# Reshaping a minibinder for a YafQ family toxin

The target is a YafQ family toxin of a type II toxin-antitoxin system from Alphaproteobacteria.

Target sequence: MRRLNATSRFRKDSARLERRGLSLEKMLRIVREIRLTGSPPVSTRPHILIGDWAGHLECHIAPDWLLIYQVDDNEVLLHRTGTHSDLFG

Starting minibinder: MSNKKDFVSIVAVGDGIVMFRGNKGKKPKPYIIPAIDNEPSAKVYSPDNYSKKEMKKILKKLRKEIIEAFKENGDKEGLKAFKAFMSQ

All structures and binding effects here are computed rather than measured, and only experiments could confirm them.

## Step 1: V8→Y + I33→E

With V8→Y + I33→E, predicted binding is far weaker. In the starting binder, V8 on the first strand rests against target S14 and A15, while I33 on the third meets target L28 and R32. The variant cannot be placed reliably. Tyrosine may crowd the first site, and glutamate may bury a charge at the second. The start remains the working design.

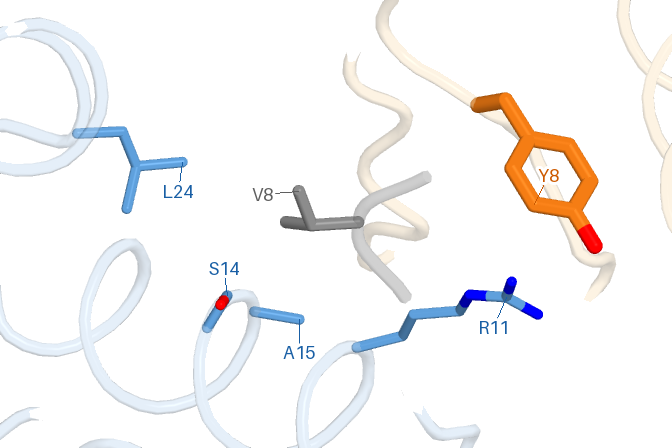
V8→Y overlaid on the earlier pose, with the old side chain gray, the new one orange, and target R11, S14, A15 and L24 blue. Each close-up shows one of several predicted models, with close polar atoms joined by dashes; the discussion ignores those that don't recur across predictions.

## Step 2: V8→T + S9→E

These first-strand changes bring a predicted loss. T8 hydrogen-bonds to target R11 and S14, and E9 forms a salt bridge with that arginine, which serine only grazed. Valine's nonpolar contact with target S14 and A15 disappears, however, and the new bonds may not repay the cost of pulling polar groups out of water.

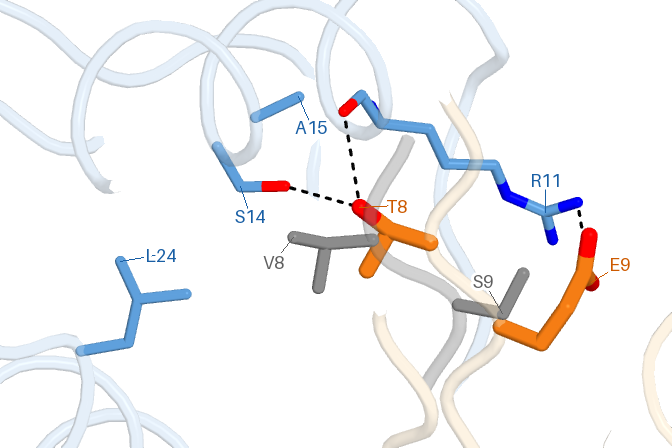
V8→T + S9→E beside target R11, S14, A15 and L24.

## Step 3: G14→I + I17→Q

This variant is expected to be a much weaker binder. Originally, the backbone of loop residue G14 hydrogen-bonds to target R35, and second-strand I17 nestles among target L4, V31 and R32. No dependable arrangement emerges afterward. Isoleucine could strain a loop shaped around glycine, while polar glutamine probably suits the greasy patch poorly.

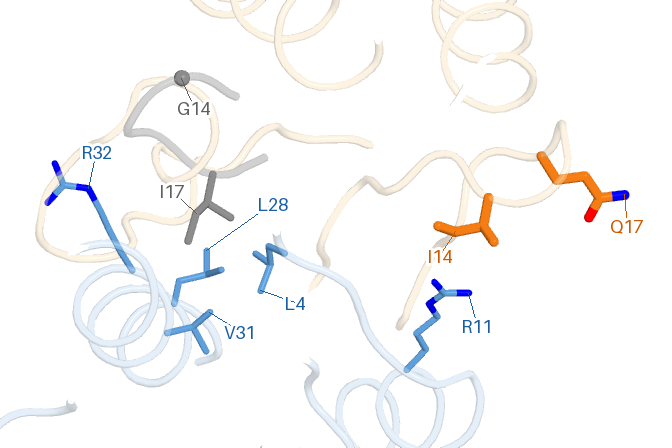
G14→I + I17→Q superimposed on the earlier pose, near target L4, L28, V31 and R32.

## Step 4: D15→S + N73→Y

Predicted binding weakens with this pair. In the binder's loop, S15 keeps aspartate's contact with target M1 and its backbone bond to target R32, but no longer reaches target L36. On the binder's helix, Y73 preserves a hydrogen bond to the backbone of target L4 and adds packing there. Either the shorter serine or the bulkier tyrosine could be responsible.

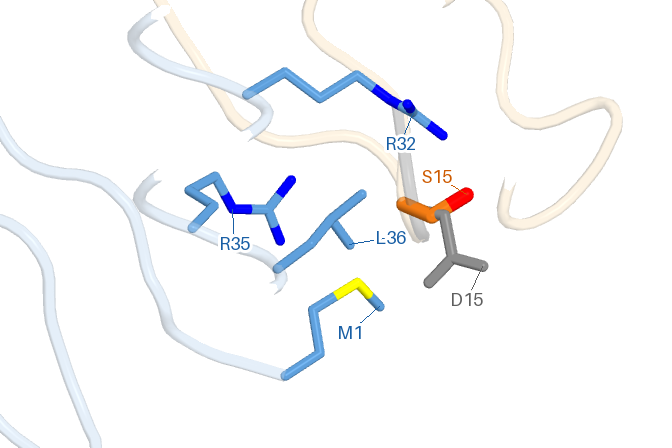
D15→S among target M1, R32, R35 and L36.

## Step 5: D6→E + A42→R

The result of these loop changes is a predicted loss. E6 retains the salt bridge to target R19. R42 retains the backbone bond to target R29 but gives up alanine's contact with target R32. A long, positive side chain may be unwelcome beside those arginines, though its effect is not isolated.

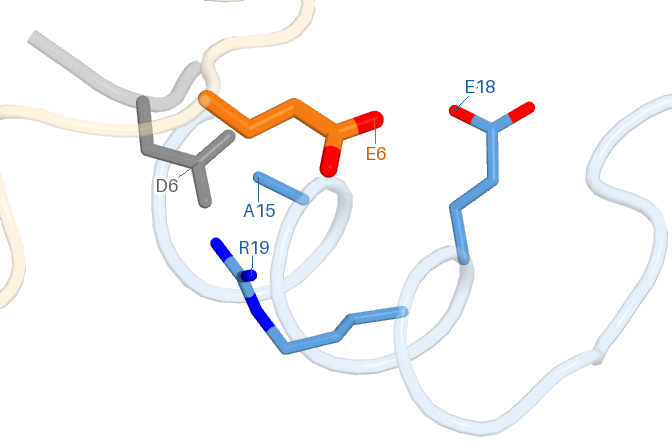
D6→E near target A15, E18 and R19.

## Step 6: S41→D + L62→Y

S41→D + L62→Y yields a predicted gain and becomes the working design. Neither original residue touches the target consistently. Loop residue D41 now brushes target R29, where a negative charge may be useful, while Y62 on the binder's helix still has no lasting contact. Elsewhere, binder A12 reaches target L4 but some hydrogen bonds vanish, so the contacts do not clearly explain the gain.

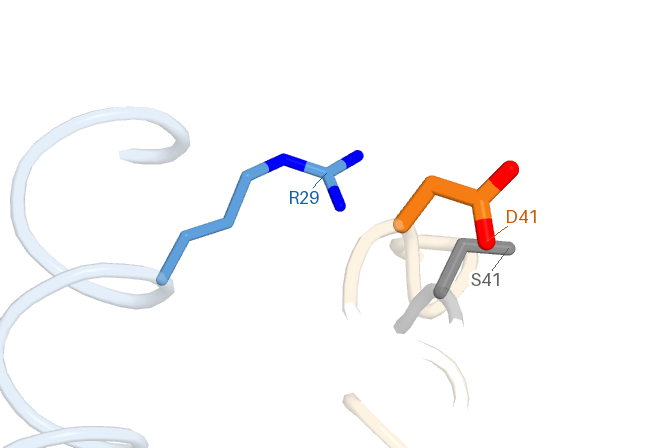
S41→D next to target R29.

## Step 7: D6→Y + I33→Y

Introducing both tyrosines causes a large predicted loss. Y6 trades the salt bridge with target R19 for packing along target A15, E18 and R19, plus a hydrogen bond to that glutamate. Y33 keeps target L28 but leaves target R29 and R32 for E25. Meanwhile, binder V8 loses a backbone-to-backbone bond with target R11, and binder I10 leaves target L4 and L78. The rings may be displacing the sheet.

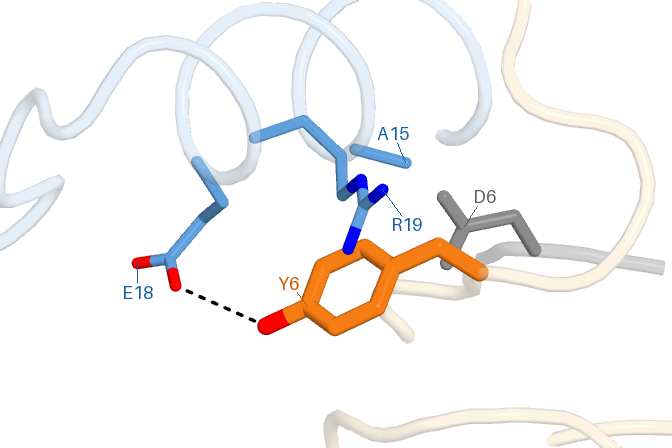
D6→Y alongside target A15, E18 and R19.

## Step 8: F7→L + E39→I

This pair is expected to make a weaker binder. First-strand L7 leans on target R11, which phenylalanine only skimmed, while loop residue I39 loses glutamate's faint contact with target R32. Binder I10 also parts from target L78. Removing an acid near an arginine may contribute, as may losing the aromatic ring.

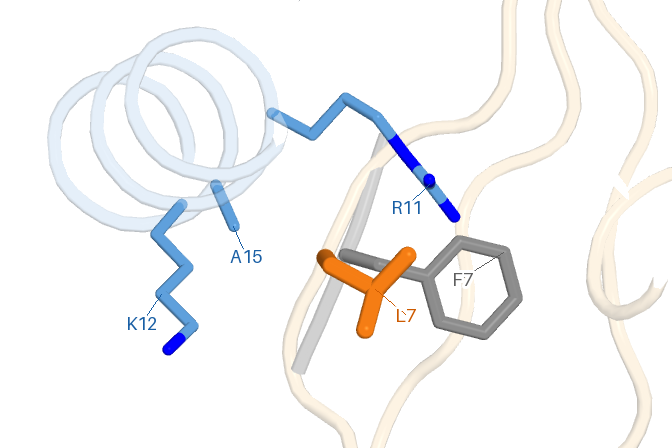
F7→L with target R11, K12 and A15.

## Step 9: I33→V + E72→Q

After I33→V + E72→Q, predicted binding is weaker. V33 still meets target L28 and R32 but falls short of R29, and Q72 on the binder's helix loses a marginal contact with target R3. Binder V8 again loses its bond to the backbone of target R11. Valine may underfill its site, though neutralizing the glutamate could also matter.

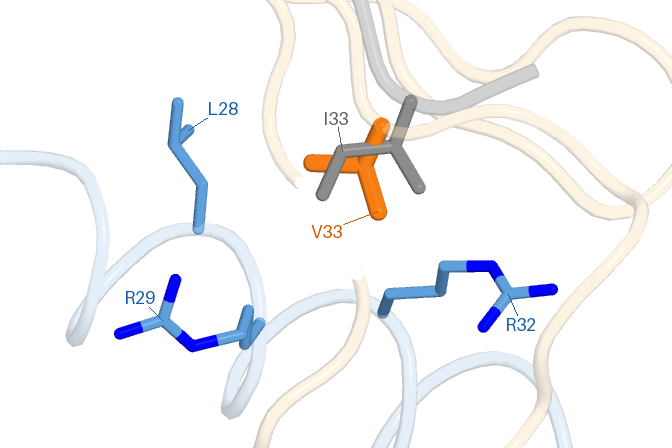
I33→V facing target L28, R29 and R32.

## Step 10: D15→W + I17→E

Here the predicted loss is large. Binder D15 had touched target L36 and bonded through its backbone to target R32, while I17 sat against target L4, V31 and R32. The variant's placement is too uncertain to read contacts from. As in step 3, a polar replacement for I17 is a likely culprit, but tryptophan might also crowd the loop.

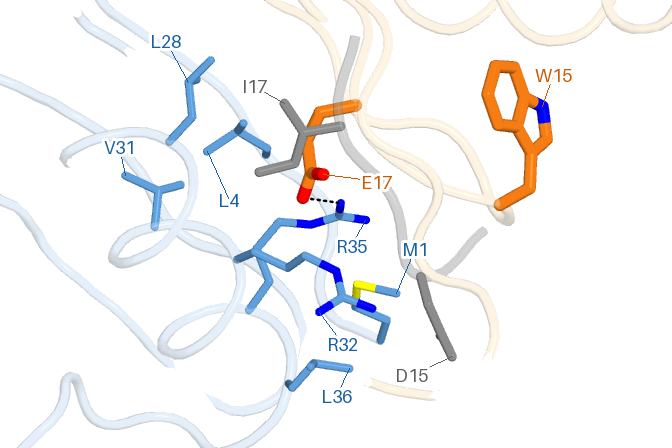
D15→W + I17→E laid over the earlier pose, with target M1, L4, V31, R32 and L36.

## Step 11: G22→Q + I33→L

Predicted binding is stronger with these changes, and both join the working design. Second-strand position 22 has no persistent target contact before or after. L33 touches target L28, R29 and R32, just as isoleucine did. Nearby, binder P34 and I36 now engage target R32, and binder G16 regains a backbone bond to target R35, although D15 lets go of target R32 and L36. Leucine's different branching may help its neighbors settle.

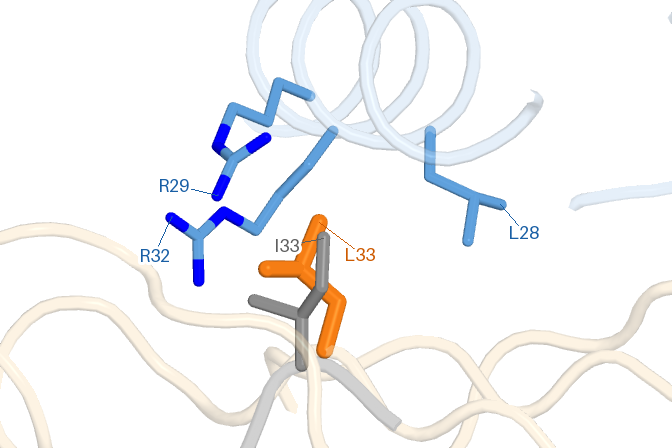
I33→L against target L28, R29 and R32.

## Step 12: F7→Y + L33→M

A predicted loss follows this pair. Y7 lies against target R11 and K12, and M33 keeps leucine's partners. Yet binder P34 and I36 disengage from target R32, and binder I10 from target L28. Flexible methionine may support the surrounding fit less well, though tyrosine cannot be ruled out.

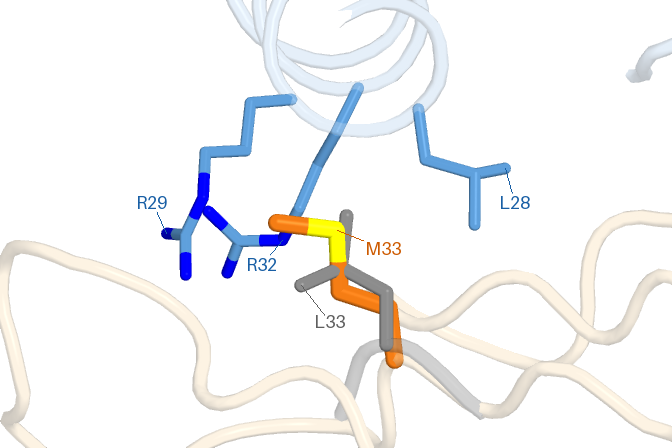
L33→M beside target L28, R29 and R32.

## Step 13: V11→G + N23→P

This variant is expected to be a stronger binder and becomes the working design. First-strand G11 only grazes target L4, as valine did, and loop residue P23 drops a faint contact with target E18. Binder D15 recovers its contacts with target R32 and L36, while some others fade. Glycine frees a backbone and proline restricts it, so the benefit may come indirectly through shape.

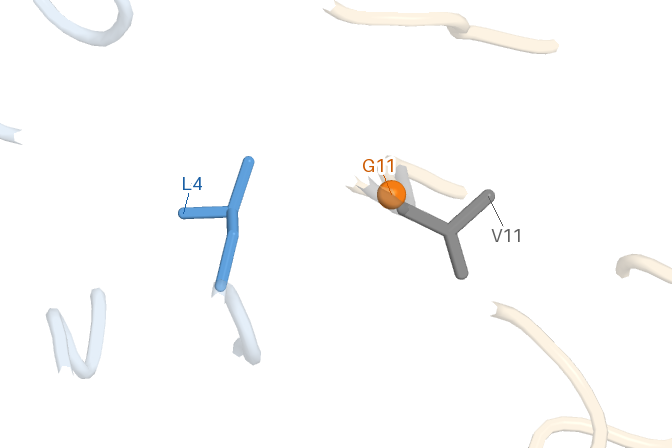
V11→G near target L4.

## Step 14: F7→Y + S9→E

Together these changes make predicted binding far weaker. In the working design, F7 rests on target R11 and S9 hydrogen-bonds to it. The variant has no trustworthy docked structure. Each change appeared in an earlier loss, and altering both may disrupt how the strand receives this arginine.

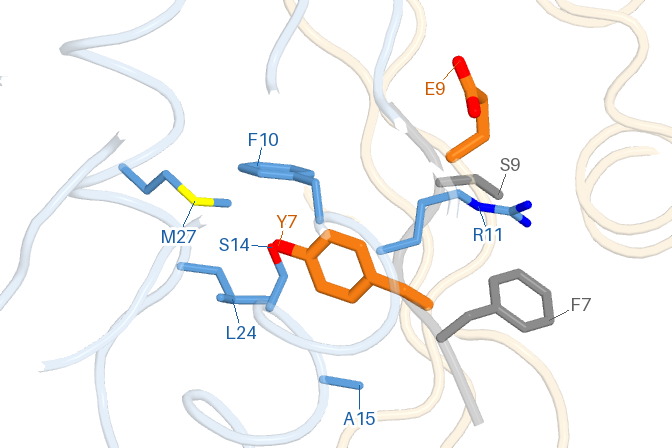
F7→Y + S9→E mapped onto the earlier pose, near target F10, R11, S14 and A15.

## Step 15: F7→L + D15→S

F7→L + D15→S produces a large predicted loss. L7 loses phenylalanine's hold on target R11. S15 keeps target M1 but gives up target L36 and the backbone bond to target R32. Binder V8, I17 and Y31 also shed contacts, suggesting that the smaller side chains loosen a broad area.

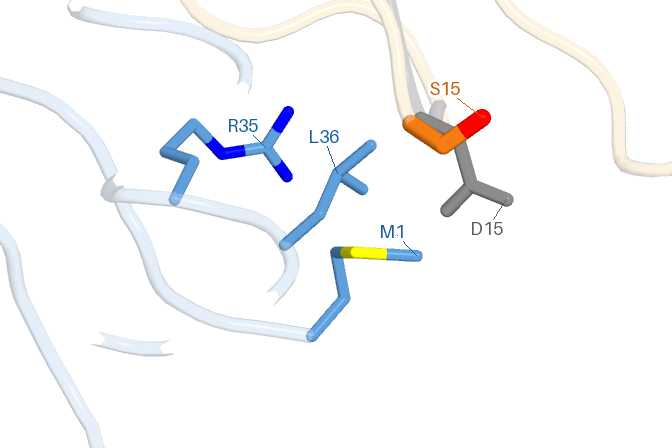
D15→S with target M1, R35 and L36.

## Step 16: F7→Q + I10→Y

This design is expected to bind more weakly. Q7 no longer engages target R11. First-strand Y10 abandons isoleucine's partners, target L4 and L78, for target F10, R11, S14, M27 and L28, hydrogen-bonding to the serine. Binder V8, A12 and I17 all lose contacts, so the ring's wider reach may come at their expense.

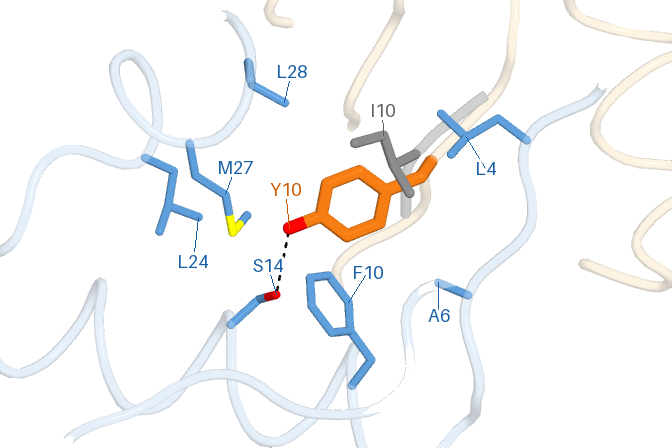
I10→Y amid target L4, F10, S14, M27 and L28.

## Step 17: G11→W + R21→Y

Predicted binding is essentially unchanged by this pair, so the working design stays. Binder W11 gains contact with target R11. Second-strand Y21 still touches target A15 and E18, but loses arginine's salt bridge to E18 and its contact with target L24. It also removes a positive charge close to target R19. These effects may roughly cancel.

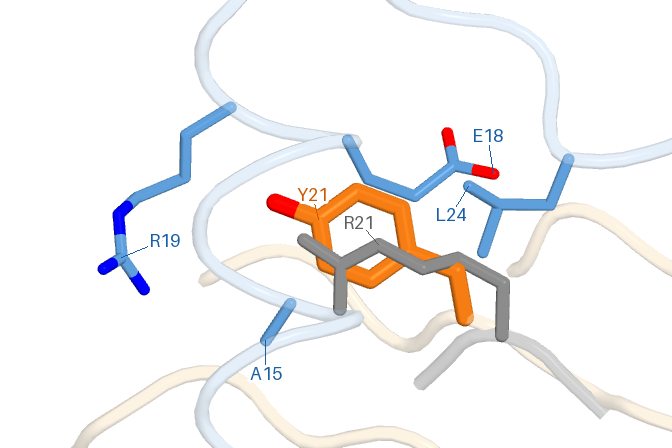
R21→Y beside target A15, E18, R19 and L24.

## What this target wants from a binder

The best design comes from step 13 and carries V11→G + G22→Q + N23→P + I33→L + S41→D + L62→Y. Its interface is modelled confidently, and its predicted binding is far stronger than the start's.

Final sequence: MSNKKDFVSIGAVGDGIVMFRQPKGKKPKPYILPAIDNEPDAKVYSPDNYSKKEMKKILKKYRKEIIEAFKENGDKEGLKAFKAFMSQ

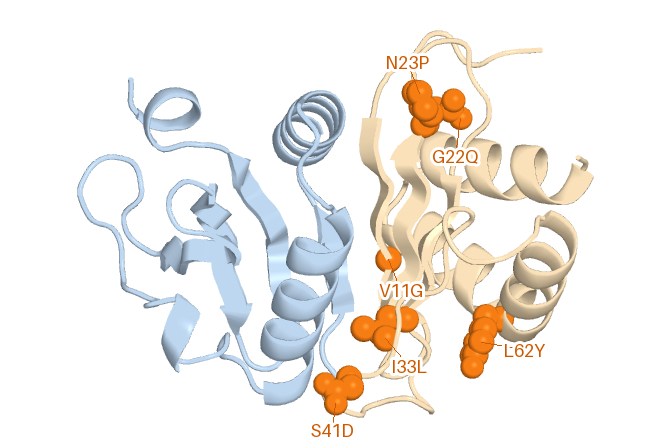
The final complex, with the target pale blue, the binder pale orange, and side chains that differ from the start as orange spheres.

The predictions favor a sheet presenting medium-sized nonpolar side chains: V8 against target S14 and A15, I10 against target L4 and L78, and I17, M19 and L33 around target L28. At position 33, leucine accompanies a gain, while valine, methionine, tyrosine and glutamate accompany losses.

Around that core, the models favor partners for the target's arginines. Binder F7, S9 and D75 offer target R11 a ring, a hydroxyl and an acid, and binder D6 pairs with target R19. The backbones of binder G14, D15, G16 and A42 hold target R35, R32 and R29, with D15 also reaching target L36.

The predictions argue against polar residues at binder positions 8 and 17, tyrosine at 6, 8 or 10, serine at 15, and replacing F7. Because changes came in pairs, each preference remains an inference. Overall, they favor preserving the existing fit and adjusting its surroundings over adding contacts with larger side chains.